The target was the outer-membrane lipoprotein LolB from Marinobacterium.

Target sequence: MRGLLLLAALLLSACSTLQPPSQAPEGSLRGSLGDDWQFEGKAGIRQGEHANSANVDWEQQGDHFDIRLSGPLGQGGMQIVGDDTGVTMQVSGEPEPYQADTPEAVMQQALGWHLPVSQARYWVQGRPDPNIPYQLLSDTEGFEQSGWRIEIQRMTPINENLVLPGRLEFRYSDLSIRLVIRNWIPAD

Starting nanobody, numbered sequentially rather than by an antibody scheme: QVQLQESGGGLVQAGSSLRLACAATGSISEFSAIGWYRQAPGKQRGMVAIIGNNGDIDYADSVKGRFTISRDNAKNTVYLQMNSLKPEDTATYYCHAMRLNFGSGFLSVAAYWGQGTQVTVSS

The predicted pose of the binder on its target:
């Protein structure tokens, strides 16, 4: 019986690579918005040599979401609306919406990315999805989850009990998304 | 002006194979996503297979294991290999591409559609 070998393997795995799901990083949040909120902001998107920006308006109500991306004058934008039963994407200038089972699938159609939007609803609040393993960053405030690196670059006081991100950076491979949140709108 | 032209459709027996091709007038490496949608009479247009600029591929559940999408950037062509065809695969197949417009430095999304090619699978 090689119980010492099994213990050593477990200790190495548990200590160095994964954290238990269930907790946001203590230093990144004061309070939480829960599942009902809205924000307005701007995303700077870089991939390779290409850089773009978009206005972002994200409304979340439970599992229901409404995400709007647009240029500065509203041109060439898209809206992604959905819940746990299905997702539609409307692209400016298209007469029919695109449909998918998940926001990830619809984002693949639009951007050709595997973007885990179901986890990103937590990431914009400066915390990992509590049901998925993550690793805290050692060199800055943030975490890694699902192969993404999430850096919290500025926290903004919302009220006496709530501090939320004002700037984040999400990175995966050669893709970088810097999100500047101008306005958080808590639920009633 | 981006134009997408499909070819390779036709009438075949169930169990047969077909290969669709979509030729683009511009570089397909500039699309964020390119692939295939289909529409049967009386049905909504549905995704079949999409390949992203990063190489990620997505298939509709009904075609997984039977259909394979691929791209050839040098020929500006995207292919759909359709094996083990069934009567329910009967539809007009459309090539579709999505482009992020980078000319102004601001995100703008544009969609492009081919004219469609008919695939009919008889039992």
């Amino acid at each position: 019986m090689r119980g010492l070998l099994l213990l050593a393997a477990l200790l190495l795995s548990a200590c160095s690579t994964l954290q238990p799901p269930s907790q946001a990083p203590e230093g990144s949040l004061r309070g939480s918005l829960g599942d009902d909120w809205q924000f307005e902001g701007k995303a700077g998107i870089r991939q390779g040599e290409h850089a773009n920006s978009a206005n972002v308006d994200w409304e979340q109500q439970g599992d229901h979401f409404d995400i709007r991306l647009s240029g500065p004058l509203g041109q060439g934008g898209m809206q992604i609306v959905g819940d746990d039963t299905g997702v539609t994407m409307q692209v400016s200038g298209e007469p029919e919406p695109y449909q998918a089972d998940t926001p990830e699938a619809v984002m693949q159609q639009a951007l050709g990315w595997h973007l885990p939007v179901s986890q990103a609803r937590y990431w914009v609040q400066g915390r990992p999805d509590p049901n998925i393993p993550y690793q805290l960053l050692s060199d800055t405030e943030g975490f890694e989850q699902s192969g993404w690196r999430i850096e919290i670059q500025r926290m903004t006081p919302i009220n006496e009990n709530l501090v939320l991100p004002g700037r984040l950076e999400f990175r995966y491979s050669d893709l970088s998304i810097r999100l500047v949140i101008r306005n958080w709108i808590p639920a009633d | 002006q981006v134009q997408l032209q499909e070819s390779g459709g036709g009438l075949v027996q169930a169990g047969s194979s077909l290969r669709l091709a979509c030729a683009a007038t511009g570089s397909i490496s500039e699309f964020s996503a390119i692939g295939w949608y289909r529409q049967a009479p009386g049905k909504q247009r549905g995704m079949v297979a999409i390949i992203g600029n990063n190489g990620d591929i997505d298939y509709a559940d009904s075609v997984k294991g039977r259909f394979t999408i691929s791209r050839d950037n040098a020929k500006n062509t995207v292919y759909l290999q359709m094996n083990s065809l069934k009567p329910e695969d009967t539809a007009t197949y459309y090539c579709h591409a999505m482009r992020l417009n980078f000319g102004s430095g601001f995100l703008s999304v544009a969609a492009y559609w081919g004219q469609g090619t008919q695939v009919t699978v008889s039992s």

All structures and binding effects described here are model predictions, and experiments might show something different.

## Variant 1: Phe102→Tyr

Adding Phe102→Tyr to the binder was predicted to make binding tighter. This CDR3 ring had rested against target His50, and as tyrosine it also reached Asn52. A hydroxyl group probably suited this polar stretch of strand while preserving the aromatic contact. The variant became the current lead.

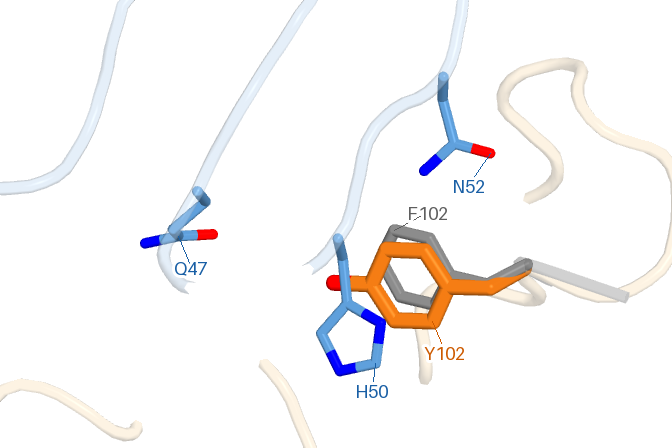
Phe102→Tyr near target Gln47, His50 and Asn52, with the old side chain in gray, the new one in orange and target residues in blue. In every panel, a dashed line is a polar contact in that particular model; a bond that most other predictions lack is treated as absent in the text.

## Variant 2: Asn101→Tyr + Tyr102→Phe

With Asn101→Tyr + Tyr102→Phe, predicted recognition of the target deteriorated. In CDR3, Asn101 had grazed target Asn52, whereas Tyr101 found no stable partner. Phe102 kept Asn52 but lost His50, and binder Ala33 left target Gln109. The result agreed with a preference for tyrosine at 102, although either substitution could have contributed. Both were discarded.

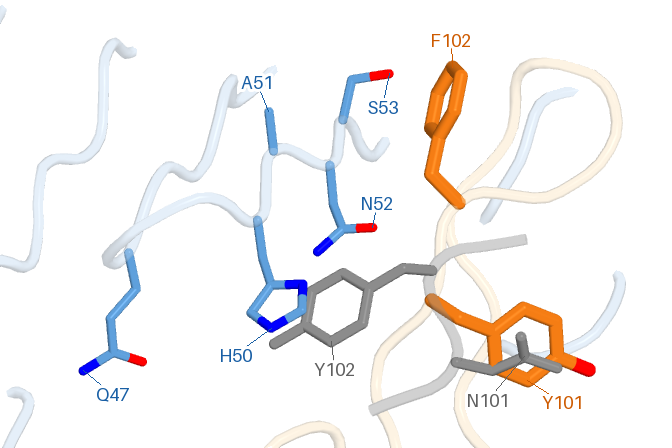
Asn101→Tyr + Tyr102→Phe beside target His50, Ala51 and Asn52.

## Variant 3: Phe106→Tyr + Leu107→Phe

For the Phe106→Tyr + Leu107→Phe variant, the computed affinity improved. In CDR3, Tyr106 stayed against target Pro72 but gave up Gly71. Phe107 retained the backbone hydrogen bond to target Ser53 and the contacts with Ile45 and Ala54, exchanging Leu111 for Leu69 and Met78. The larger ring may have filled this hydrophobic patch better, though its effect was not isolated. Binder Asp58 also gained a hydrogen bond to target Gln109. Both substitutions were carried forward.

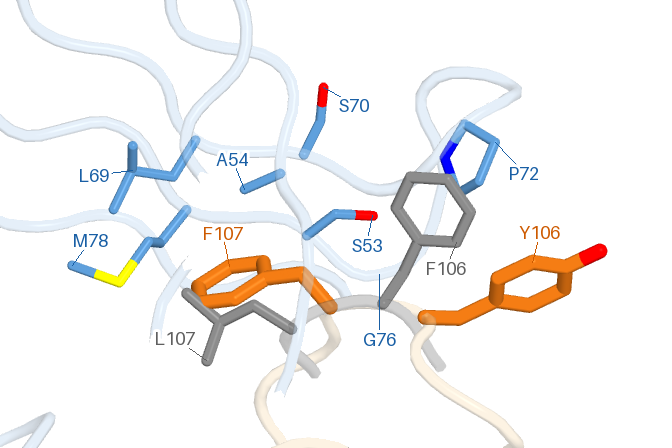
Phe106→Tyr + Leu107→Phe among target Ala54, Leu69, Pro72 and Met78.

## Variant 4: Ser32→Lys + Gly105→Leu

Ser32→Lys + Gly105→Leu seemed to diminish modelled affinity greatly. Ser32 in CDR1 had hydrogen-bonded to the backbone of target Ala110; lysine bonded to Gln47 instead, still touching Leu111. In CDR3, Leu105 lost the backbone pairing that glycine had made with target Ser53. Either lost bond could have mattered, and the current lead stood.

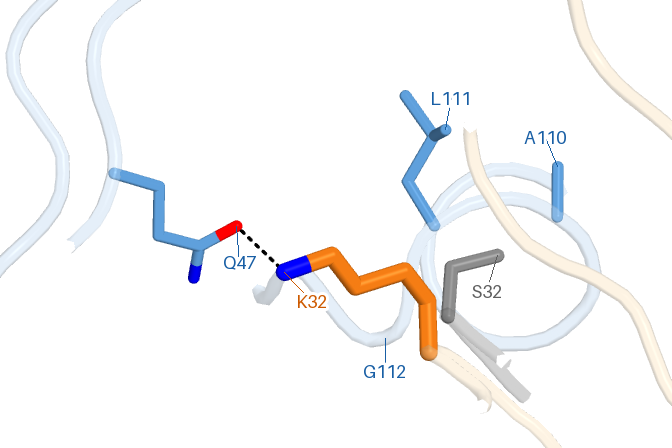
Ser32→Lys near target Gln47, Ala110 and Leu111.

## Variant 5: Gly52→Ile + Phe107→Glu

Introducing Gly52→Ile + Phe107→Glu was expected to make binding far weaker. The variant could not be placed reliably on the target, so its contacts were unknown. Gly52 in CDR2 had only skimmed target Gln108, while Phe107 had lain among Ile45, Ala54, Leu69 and Met78. Burying a carboxylate there would probably be costly, but the bulk of Ile52 could also have interfered. Neither was kept.

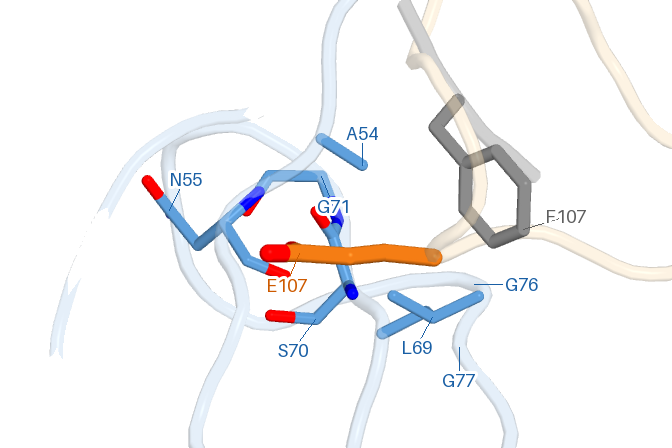
Phe107→Glu, with the variant laid onto the earlier design's pose, near target Ala54, Leu69 and Ser70.

## Variant 6: Tyr106→Arg

When Tyr106→Arg was made, predicted recognition deteriorated. Arginine still touched target Pro72, but binder Phe107 lost target Met78, and the hydrogen bond to target Gln109 passed from binder Asp58 to Tyr37. A flexible, charged chain probably covered the proline less well than a flat ring. Tyr106 was retained.

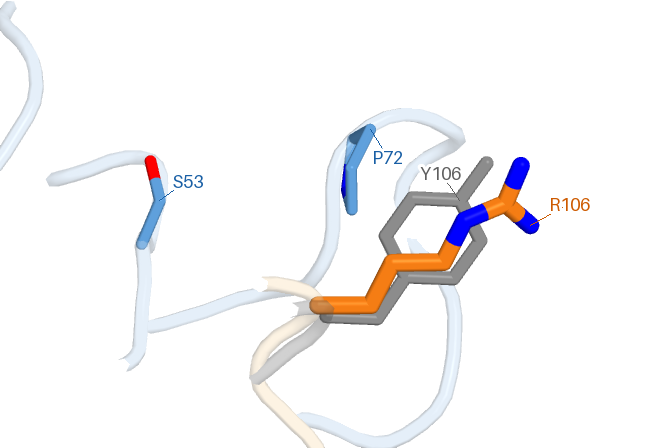
Tyr106→Arg beside target Ser53 and Pro72.

## Variant 7: Asn101→His + Gly105→Thr

For Asn101→His + Gly105→Thr, the computed affinity declined. Histidine, like asparagine, only brushed target Asn52. The backbone of Thr105 still bonded to target Ser53, but glycine's backbone-to-backbone pairing was gone, perhaps because a branched residue constrained the loop. Binder Met98 shifted from target Tyr98 to Val91, and binder Asp58 lost its bond to Gln109. The pair was dropped.

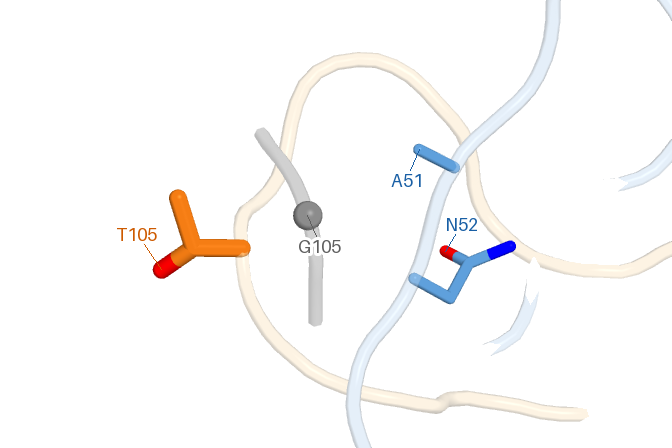
Gly105→Thr near target Ala51 and Asn52.

## Variant 8: Asp56→Gln

Asp56→Gln seemed to enhance modelled affinity. The CDR2 aspartate had scarcely reached target Gln108. The longer, neutral glutamine lay against Gln108 and His114 and hydrogen-bonded to the histidine, which apparently outweighed the loss of the bond between binder Asp58 and target Gln109. This variant became the current lead.

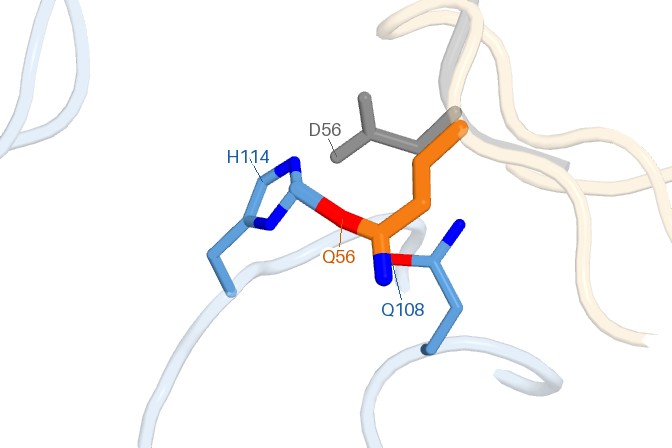
Asp56→Gln beside target Gln108 and His114.

## Variant 9: His96→Asn + Gly105→Ile

Adding His96→Asn + Gly105→Ile was predicted to make binding much weaker. His96 in CDR3 had both leaned against and hydrogen-bonded to target Tyr98; asparagine bonded to Gln109 instead. Ile105 lost the backbone pairing with target Ser53. Binder Met47 and Tyr37 gained contacts, but Asn54 and Gln56 lost their bonds to target Gly112 and His114, suggesting a broad shift of the interface. Neither substitution was kept.

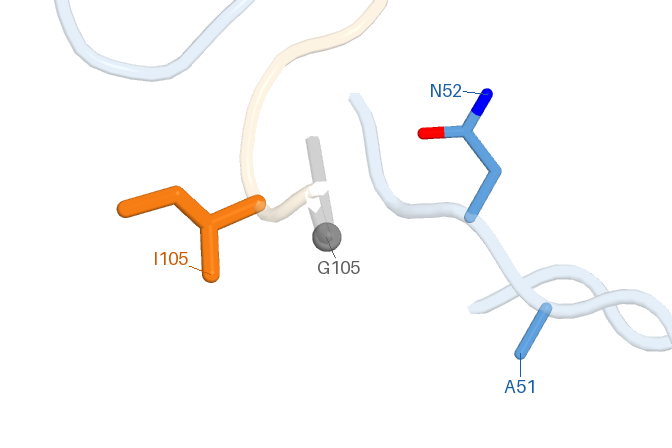
Gly105→Ile near target Ala51 and Asn52.

## Variant 10: Ala33→Ser

With Ala33→Ser, predicted recognition deteriorated sharply. In CDR1, serine preserved alanine's contact with target Gln109 and added a hydrogen bond to its backbone, so the local contacts did not explain the result. Farther away, binder Gly105 lost its pairing with target Ser53, which may have contributed. The current lead was unchanged.

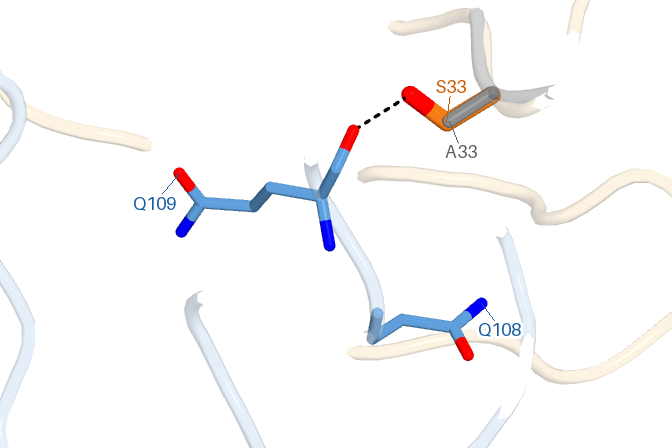
Ala33→Ser beside target Gln108 and Gln109.

## Variant 11: Phe107→Leu + Ala111→Gly

For Phe107→Leu + Ala111→Gly, the computed affinity fell steeply. Leu107 kept its backbone bond to target Ser53 but lost Ser70 and Met78, consistent with a less well filled patch. In CDR3, Gly111 replaced alanine's contact with target Glu94 by a backbone hydrogen bond. Despite new framework contacts, binder Gln56, Val109 and Trp113 lost their bonds to target His114, Gly76 and Glu94, respectively. Both substitutions were rejected.

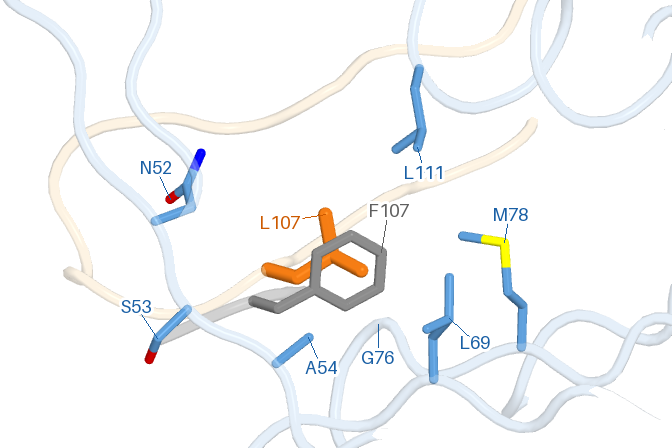
Phe107→Leu among target Ala54, Leu69, Met78 and Leu111.

## Variant 12: Ser32→Ile + Ser108→Gln

Ser32→Ile + Ser108→Gln seemed to diminish modelled affinity. Isoleucine still touched target Leu111 but had no hydroxyl to bond with the Ala110 backbone. In CDR3, the new glutamine made fuller contact with target Gly76 than serine had. The lost hydrogen bond was a plausible cause, though not tested alone, and both serines stayed.

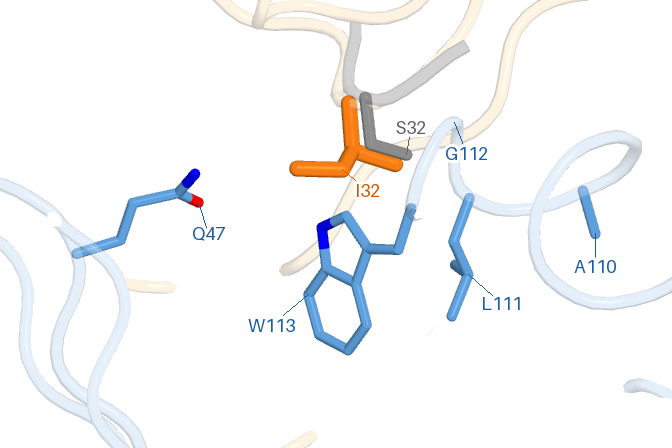
Ser32→Ile near target Ala110 and Leu111.

## Variant 13: Ala33→Ser + Gln56→Asp

Introducing Ala33→Ser + Gln56→Asp was expected to make binding tighter. Ser33 again bonded to the backbone of target Gln109, while Asp56 gave up Gln108 and only grazed His114. Binder Asn54 lost its bond to target Gly112, but Met98 gained target Met89 and Gln109, and Leu100 gained target Trp113.

Ser33 had been unfavorable alongside Gln56, and Asp56 had been inferior to glutamine alongside Ala33. The two positions therefore appeared coupled, perhaps through the way the binder settled against the target's helix. The pair entered the current lead.

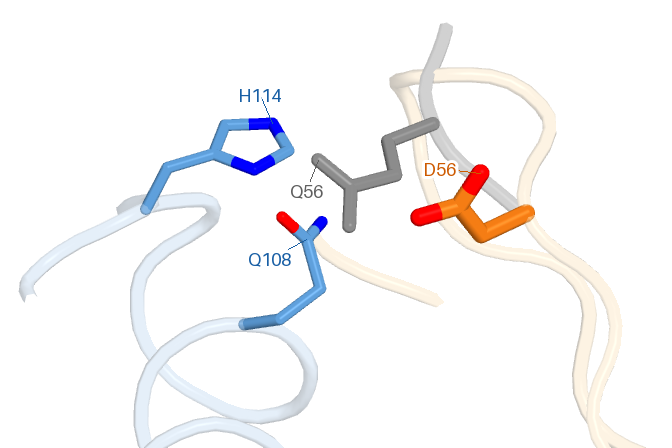
Gln56→Asp beside target Gln108 and His114.

## Variant 14: Gly52→Ser + Tyr106→Trp

When Gly52→Ser + Tyr106→Trp was made, predicted recognition continued essentially unaltered. Ser52 met target Gln108 more fully than glycine had, and Trp106 spread beyond Pro72 to Lys42, Ser53 and Gly71. The wider contact brought no net benefit, and the pair was not adopted.

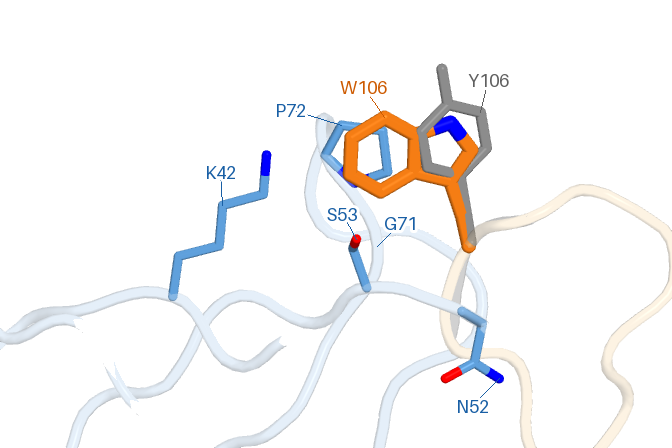
Tyr106→Trp among target Lys42, Ser53, Gly71 and Pro72.

## Variant 15: Ser33→Pro

For the Ser33→Pro variant, the computed affinity declined severely. Proline touched target Gln109 and Leu111 but could not donate serine's hydrogen bond. Neighboring Ser32 lost target Ala110 and Leu111, suggesting that the rigid ring had distorted CDR1. Binder Met98 also lost target Met89, and new contacts by binder Met47 and Ile50 did not appear to compensate. Ser33 was retained.

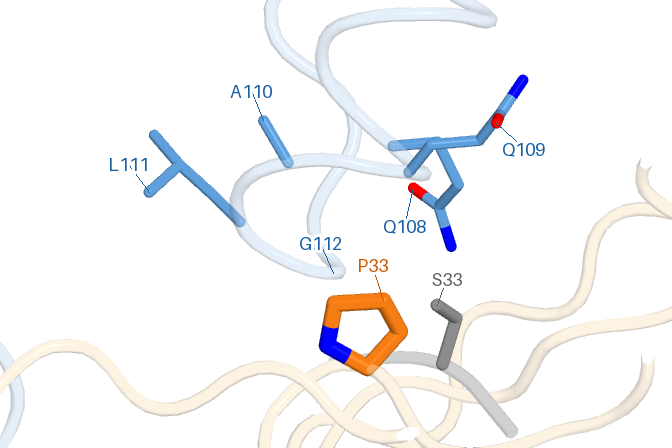
Ser33→Pro beside target Gln109, Ala110 and Leu111.

## Variant 16: Ser33→Gln

Ser33→Gln seemed to diminish modelled affinity greatly. The binder adopted a different pose, in which Gln33 bonded to the backbone of target Met155 instead of Gln109. The longer side chain probably did not fit where serine had sat against the helix. It was discarded.

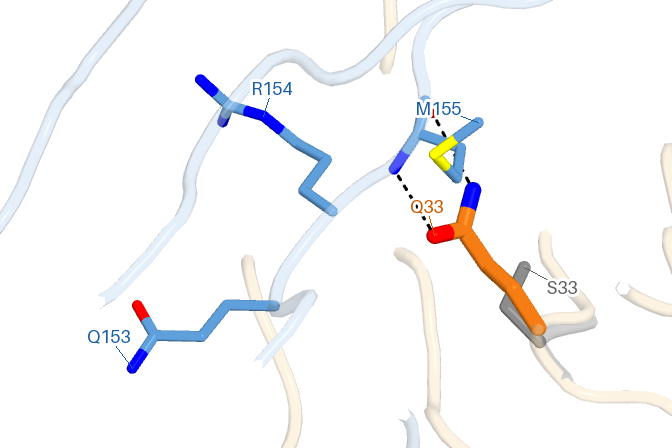
Ser33→Gln, with the old binder laid onto the new pose, near target Gln153, Arg154 and Met155.

## Variant 17: Asn53→Thr

Adding Asn53→Thr was predicted to make little difference to binding. The CDR2 asparagine had hydrogen-bonded to target Gln108, which the shorter threonine hardly reached. That bond therefore appeared dispensable, and the current lead was unchanged.

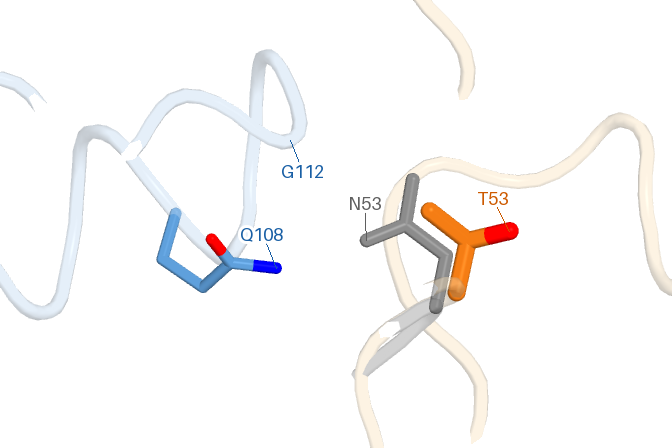
Asn53→Thr near target Gln108 and Gly112.

## The resulting design

The best design was variant 13, carrying Ala33→Ser + Phe102→Tyr + Phe106→Tyr + Leu107→Phe, with position 56 restored to aspartate. It was predicted to bind far better than the starting nanobody, and its interface was modelled with confidence.

Final sequence: QVQLQESGGGLVQAGSSLRLACAATGSISEFSSIGWYRQAPGKQRGMVAIIGNNGDIDYADSVKGRFTISRDNAKNTVYLQMNSLKPEDTATYYCHAMRLNYGSGYFSVAAYWGQGTQVTVSS

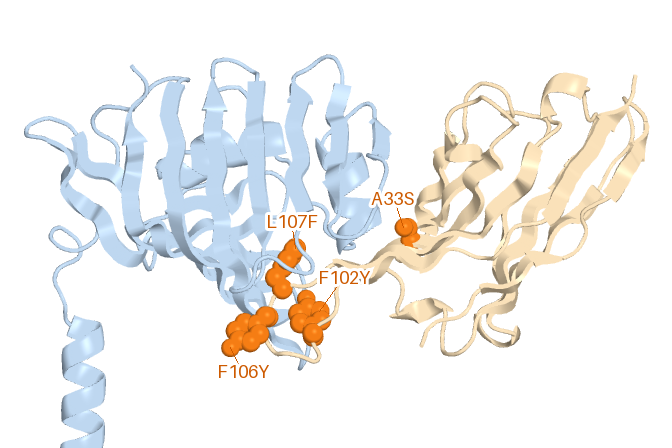
The whole final complex, with the target in pale blue, the binder in pale orange and side chains differing from the start as orange spheres.

## What the predictions favored

The predictions favored a CDR3 that paired with the target's backbone, through Gly105 and Phe107 to Ser53 and through Val109 to Gly76. Aromatic side chains suited this loop: Phe107 in the hydrophobic patch around target Ile45, Ala54, Leu69 and Met78, Tyr102 beside polar Gln47, His50 and Asn52, and a ring at 106 over Pro72.

At the target's helix, small hydroxyl-bearing residues were favored, with binder Ser32 and Ser33 bonding to the backbone of Ala110 and Gln109. Serine at 33 helped only with Asp56; with Ala33, Gln56 was preferred. Binder Met98 and Leu100 supplied nearby hydrophobic contact, while binder Tyr37, His96 and Trp113 gathered around target Tyr98.

The predictions argued against proline or glutamine at 33 and arginine at 106. Larger residues at 32, 101 or 105, and leucine or glutamate at 107, also fared poorly, although those replacements were made only in pairs. An added contact or hydrogen bond was not enough by itself, and its value seemed to depend on the rest of the interface staying in place.